A single tryptophan, the only one in its chain, sits on a helix at the binding site of this target, a UPF0175 family protein from an Archaeoglobales archaeon. The binder is a 71-residue minibinder. Every structure and binding outcome here is computed, and none comes from an experiment.

Target sequence: MKTISIEVPDEIKVPEKDLERLVKVELALRLYQKGYVSLGQARRISNLSKWEFLELLSKEKIPVNYDENEFKKDLKVIEQL

Starting binder: SVKKELIEAYEEAYELLKKLKEKGKDTIEGNKYYVQLAKLMESLKNNEPGVEEAIKKLRKKIRAALKEVDS

Structure prediction before any mutation:
């Protein structure tokens, strides 16, 4: 597991808990947009559900990198319902 | 069945994505269908009412988009 520490000036009046959540979501979003992480990895970083992360991608106008592997995984999930 | 309806919706949405990429068009509008499909899958897991009708309604939208891409 990797840990990254950043310093934020005290003049920025965002509660630390809210800042942590924002950093995780924004990092996951940009790593996904740049192709560094899979959808599953981005969800784990951001602690968002699949549909929550997909909704965020839609709002940010970031295309889903939906390939044949992701398609087959979704079909397998449906078959198991 | 509801499972079959959802599988076909996913197949149609995937076909739309492939056609948009093939034609070099923006695929961002396709994201909306995947958001709705993921919500419907969750609704099906939770045994919510009206899922099959919602899937059929979504499939109509996807098919209309497929026709637009082909024209």
């Amino acid at each position: 597991m990797k840990t990254i520490s950043i310093e934020v000036p005290d003049e920025i009046k965002v509660p630390e808990k809210d800042l942590e959540r924002l950093v995780k979501v924004e990092l996951a979003l940009r790593l996904y947009q740049k192709g560094y992480v899979s959808l599953g990895q981005a969800r784990r970083i951001s602690n968002l559900s699949k549909w929550e992360f997909l909704e965020l991608l839609s709002k940010e106008k970031i295309p889903v990198n939906y390939d044949e592997n992701e398609f087959k995984k979704d079909l397998k999930v449906i078959e198991q319902l | 069945s509801v499972k079959k309806e959802l599988i076909e919706a996913y197949e149609e949405a995937y076909e739309l994505l492939k056609k948009l990429k093939e034609k070099g068009k923006d695929t961002i509008e396709g994201n909306k269908y995947y958001v709705q499909l993921a919500k419907l899958m969750e609704s099906l897991k939770n045994n919510e009412p009206g899922v099959e009708e919602a899937i059929k309604k979504l499939r109509k939208k996807i098919r209309a988009a497929l026709k637009e891409v082909d024209s």

The binder's first helix lies along the target from Y66 to L81. Its second helix meets that tryptophan, W51, along with the K61 to V64 loop and the end of the target chain. Each variant is built on the running best and compared with it, beginning with the starting design. All substitutions are in the binder.

Does I28->R reduce binding to the target?

Prediction: No, binding holds. Arginine rests against the target's K61 and P63 just as isoleucine does, probably using the hydrocarbon part of its side chain. The starting design remains the running best.

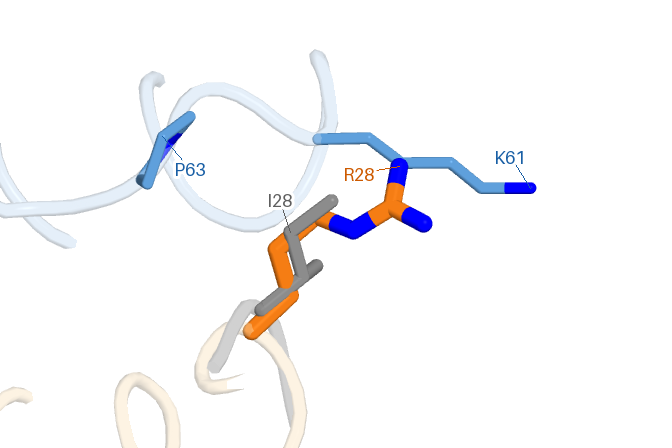
I28->R beside target K61 and P63, with the old side chain gray, the new one orange and the target's residues blue. Dashes in these pictures mark polar contacts in a single prediction; the discussion ignores those that don't recur across predictions.

How does I7->K change binding to the target?

Prediction: It leaves binding about as is. In the first helix, isoleucine packs against the target's L75 and I78, whereas lysine only grazes them. That hydrophobic contact seems dispensable. The substitution is set aside.

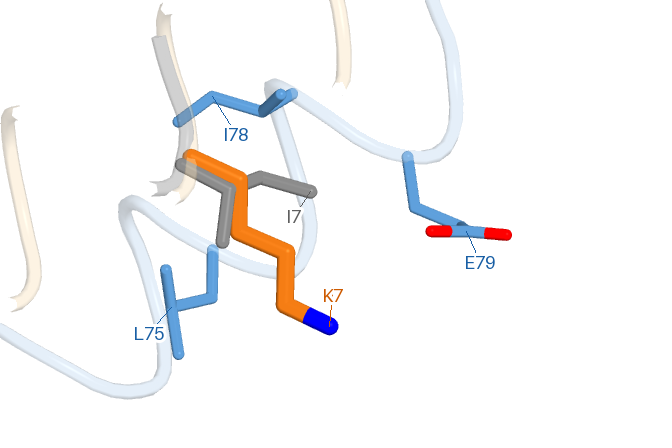
I7->K with target L75, I78 and E79.

Does the E11->K variant lose affinity for the target?

Prediction: No, affinity is preserved. Both side chains lie against the target's F71, so the contact appears indifferent to the sign of the charge. The running best is unchanged.

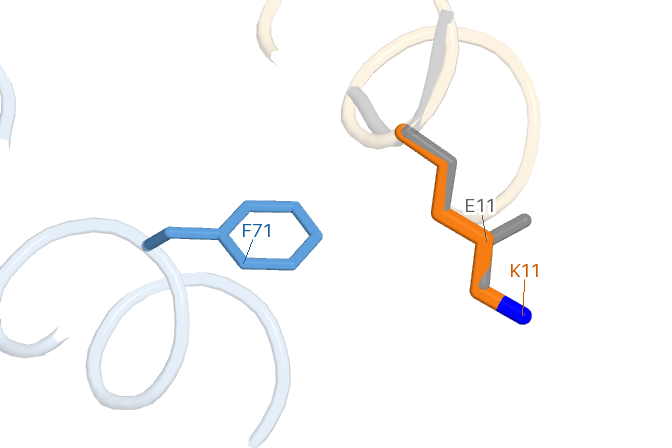
E11->K with target F71.

Does I7->K + N31->Q reduce binding to the target?

Prediction: No, it increases it. K7 again makes only glancing contact. In the second helix, glutamine keeps asparagine's hydrogen bonds to the backbone of target I62 and V64 and its packing on P63 and V64, but leaves S58. The binder's Y34 gains packing against L54 and V64 and a hydrogen bond to D74, while its K3 loses a bond to the L81 backbone. Since I7->K alone changes little, the longer amide is the likely cause, perhaps letting the helix settle better. Both substitutions enter the running best.

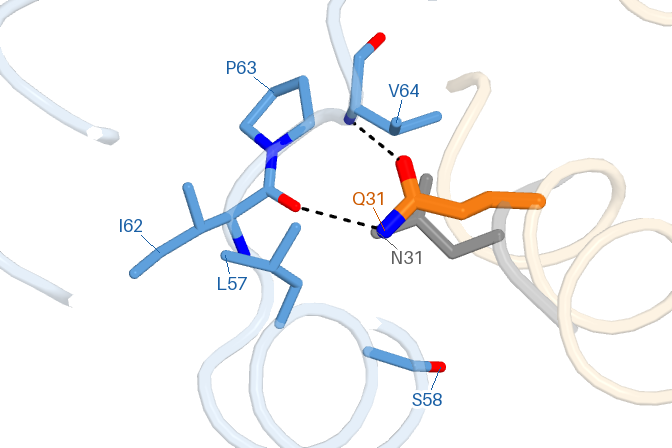
N31->Q with target L57, S58, I62, P63 and V64.

What does K32->L + K39->M do to binding?

Prediction: It erodes binding. Leucine turns a faint contact with the target's S58 into real packing, and methionine lies on W51 as lysine does. However, the binder's A38 loses W51 and its Y34 loses V64. The second helix may sit less well, though neither substitution can be singled out. Both are dropped.

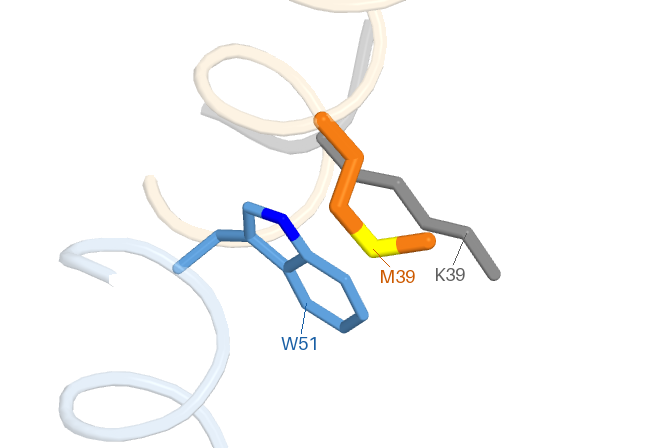
K39->M with target W51.

Does the T27->V + V35->A variant lose affinity for the target?

Prediction: No, it gains affinity. Threonine has no steady contact, while valine brushes the target's P63. Alanine keeps valine's contacts with L54 and E55, and the binder's A38 now reaches K50. A smaller residue at 35 may let the helices approach more closely, but the credit belongs to the pair, which is carried forward.

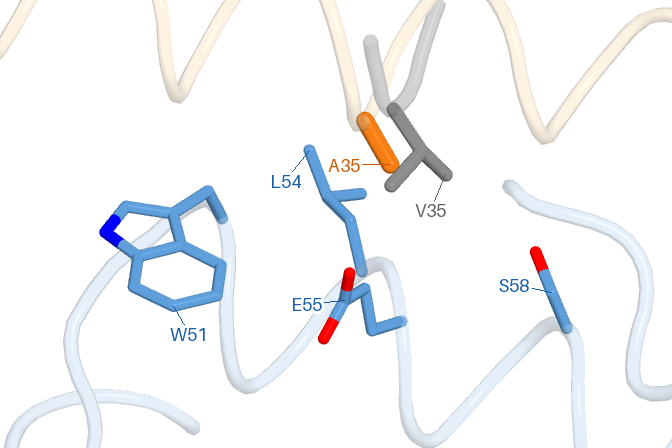
V35->A with target W51, L54, E55 and S58.

Does E11->Y + K39->R reduce binding to the target?

Prediction: No, binding holds. Tyrosine takes over the contact with target F71, and arginine the one with W51. The binder's K7 also settles against L75, I78 and E79, yet the added packing brings no clear benefit. Neither substitution is kept.

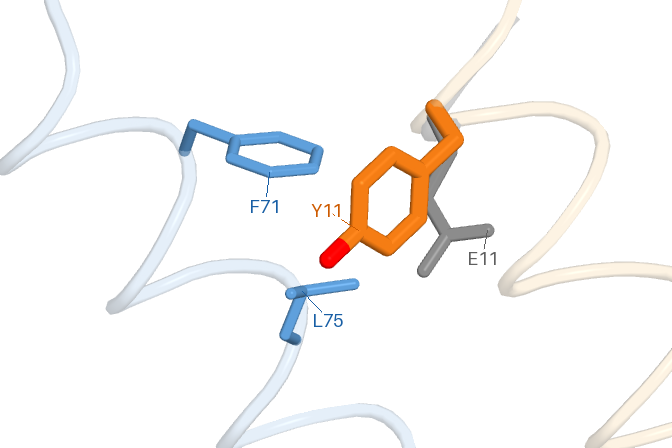
E11->Y with target F71 and L75.

How does Y10->K change binding to the target?

Prediction: It erodes binding severely. The tyrosine, in the first helix, packs against the target's D74 and I78. Lysine forms a salt bridge with D74, but gives up I78 and brings its positive charge close to the target's K50. The binder's E42 and L44 also lose their contacts with W51 and L81. The salt bridge apparently cannot make up for the missing ring and the nearby like charge. Y10 stays.

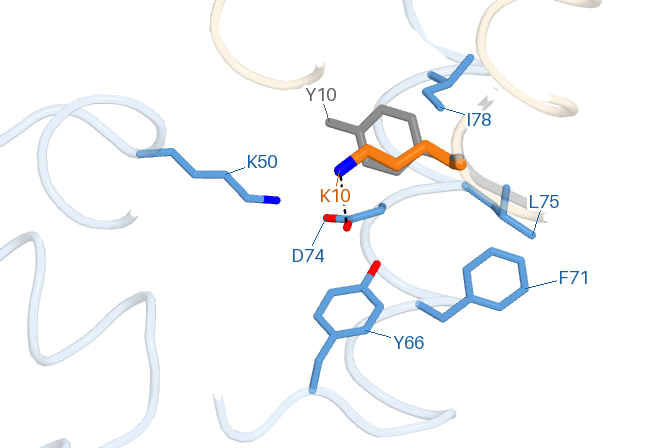
Y10->K with target K50, Y66, F71, D74, L75 and I78.

Does the I28->F variant lose affinity for the target?

Prediction: No, it gains affinity. In the running best, isoleucine touches the target's S58, K61 and P63. Phenylalanine trades S58 for I62, lying along the loop. A broad, flat ring plausibly covers this surface better than either isoleucine or arginine. F28 joins the running best.

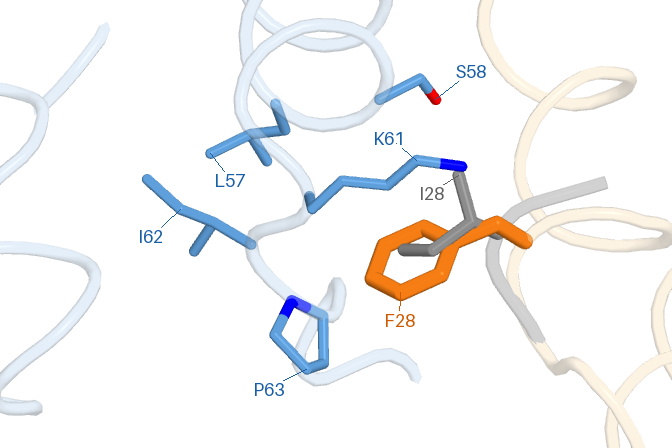
I28->F with target L57, S58, K61, I62 and P63.

Does L17->R + K39->I reduce binding to the target?

Prediction: Yes, it reduces it sharply. Leucine, in the first helix, only skims the target's V64 and Y66, whereas arginine hydrogen-bonds to their backbone and packs on Y66. Isoleucine keeps the W51 contact, but the binder's E42 loses its hydrogen bond to W51, and its K3 loses one to the L81 backbone. Burying a charge at 17 could be costly, as could a branched residue at 39. The pair is discarded with the cause unresolved.

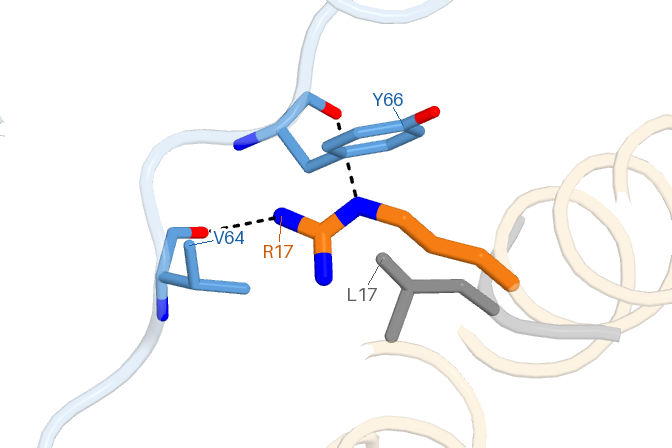
L17->R with target V64 and Y66.

What does Q31->H do to binding?

Prediction: It weakens binding greatly. Histidine still packs on the target's P63 and V64 and bonds to the V64 backbone, but the hydrogen bond to I62 is gone, as is the contact between binder A38 and target K50. A rigid ring probably cannot match the donor and acceptor geometry of glutamine's amide. Q31 is retained.

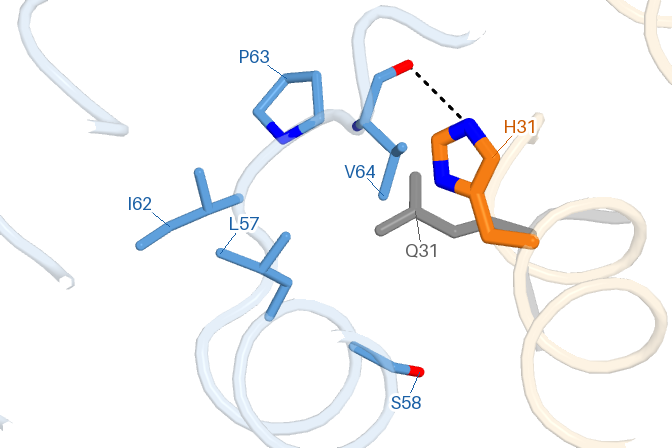
Q31->H with target L57, S58, I62, P63 and V64.

Does the F28->I + Q31->N variant lose affinity for the target?

Prediction: Yes, much of its affinity is lost. Both positions return to their starting residues. Isoleucine touches the target's K61, I62 and P63 as phenylalanine does, and asparagine keeps the backbone bonds to I62 and V64 while adding S58. These contacts do not explain the drop, although it agrees with the earlier gains from F28 and Q31. The running best keeps both.

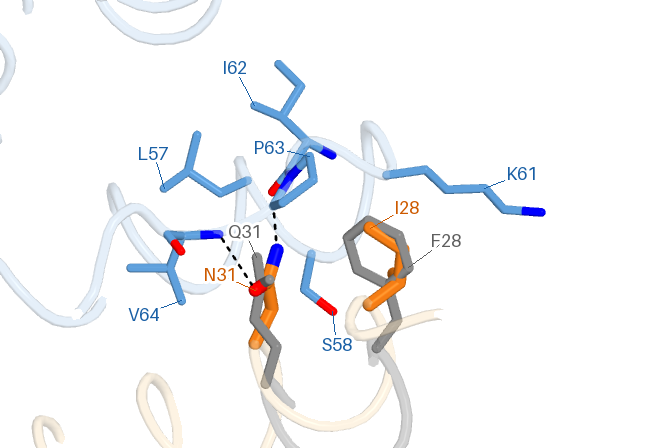
F28->I + Q31->N with target L57, S58, K61, I62, P63 and V64.

Does Q31->N on its own reduce binding to the target?

Prediction: Yes, it reduces it sharply, even with F28 in place. Asparagine touches the target's S58 and V64 and bonds to the I62 backbone, but here it loses the V64 hydrogen bond and the packing on P63. One methylene shorter than glutamine, it seems to hold the loop less comfortably. Glutamine stays.

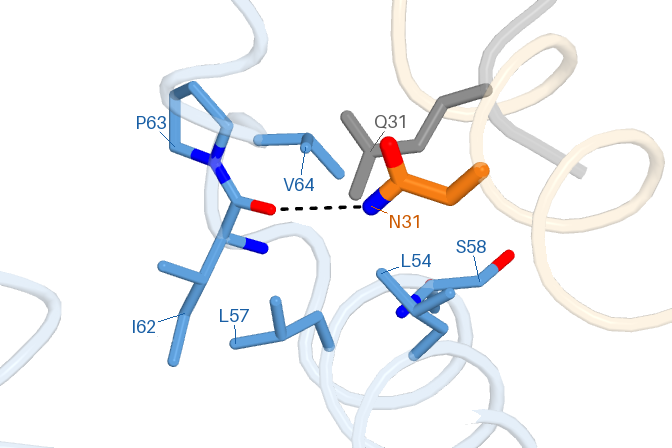
Q31->N with target L54, L57, S58, I62, P63 and V64.

How does E11->R + K39->R change binding to the target?

Prediction: It leaves binding about as is. R11 rests on the target's F71 and R39 on W51, like the residues they replace. Position 11 has now accepted acidic, basic and aromatic side chains, suggesting that F71 asks little of its partner there. Nothing is carried forward.

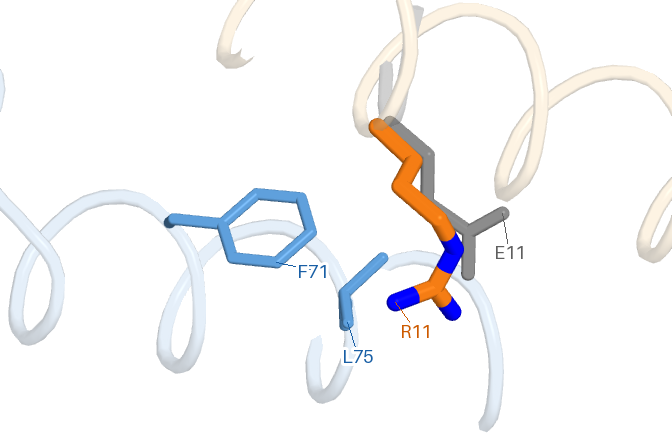
E11->R with target F71 and L75.

Does the Y34->F variant lose affinity for the target?

Prediction: No, affinity is preserved. Either ring packs from the second helix against the target's Y66. The tyrosine hydroxyl bonds to D74 in some models, but removing it makes little difference, so the ring is probably the useful part. The running best keeps Y34.

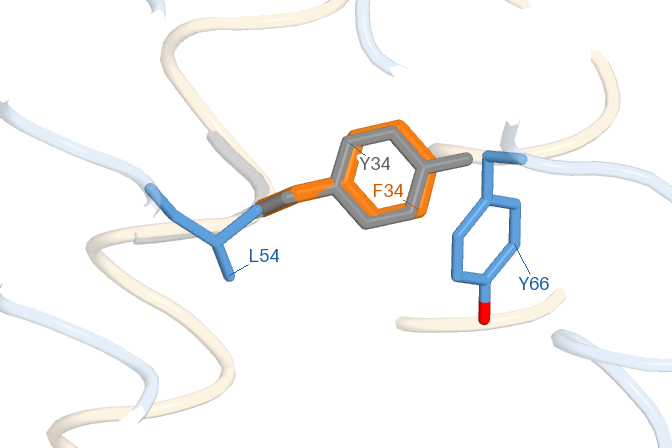
Y34->F with target L54 and Y66.

Does Q31->L + K32->T reduce binding to the target?

Prediction: Yes, by a large margin. Leucine packs against the target's S58 and V64, but its side chain cannot hydrogen-bond to the backbone of I62 and V64. Threonine, like lysine, hardly reaches S58. Losing the amide is the likelier cause, given the other results at 31, although this pair does not isolate it. Neither substitution is adopted.

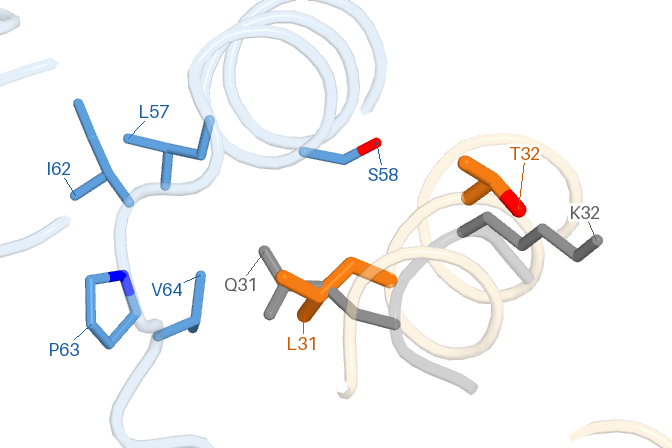
Q31->L + K32->T with target L57, S58, I62, P63 and V64.

What does L17->F do to binding?

Prediction: It boosts binding. Phenylalanine packs against the target's V64 and Y66, which leucine only skims, and so probably fills spare room with nonpolar surface. Elsewhere, the binder's K21 gains a hydrogen bond to N65, its V27 packs on P63, and its K3 reaches E79. This variant becomes the running best.

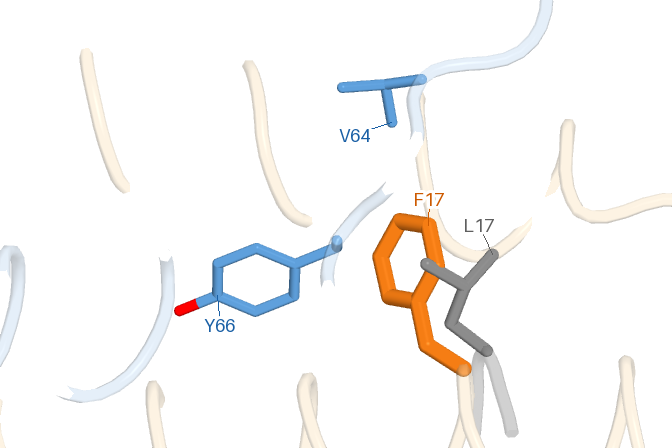
L17->F with target V64 and Y66.

Does the K3->I + V27->F variant lose affinity for the target?

Prediction: Yes, affinity falls steeply. At the start of the first helix, lysine packs on the target's I78 and E79 and bonds to the E79 backbone, while isoleucine touches only L81. Phenylalanine meets P63 as valine does, but the bond from binder K21 to target N65 disappears. Either the lost polar contact at 3 or crowding at 27 could be responsible, and both substitutions are dropped.

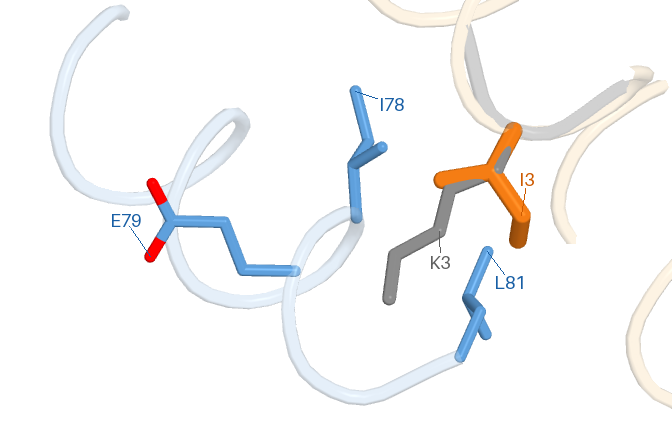
K3->I with target I78, E79 and L81.

The best design overall carries I7->K + L17->F + T27->V + I28->F + N31->Q + V35->A. It is predicted to bind far better than the starting design, with a confidently modelled interface.

Final binder: SVKKELKEAYEEAYELFKKLKEKGKDVFEGQKYYAQLAKLMESLKNNEPGVEEAIKKLRKKIRAALKEVDS

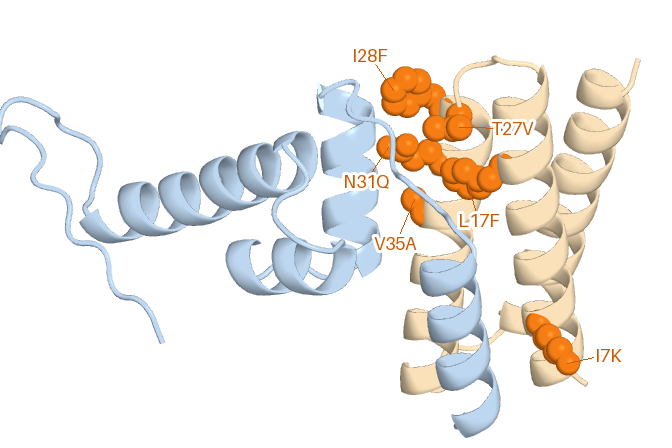
The whole final complex, with the target pale blue, the binder pale orange and the side chains that differ from the start as orange spheres.

The predictions favor a binder that grips the target's K61 to Y66 loop with an amide and aromatic rings. Glutamine at binder position 31 bonds to the backbone of I62 and V64, and designs with asparagine, histidine or leucine there fare worse. Phenylalanine suits position 28, over K61 to P63, and position 17, against V64 and Y66. Position 34 accepts tyrosine or phenylalanine beside Y66. Away from the loop, tyrosine at 10 covers D74 and I78, and lysine there, close to the target's K50, is best avoided.

Valine at 27 and alanine at 35 are favored as a pair, while positions 7 and 11 tolerate change. Against the target's W51, lysine or arginine serves at 39. Methionine or isoleucine at 39, leucine or threonine at 32, arginine at 17, isoleucine at 3 and phenylalanine at 27 appear only in pairs predicted to weaken binding, so they call for caution, though none is shown to be harmful alone.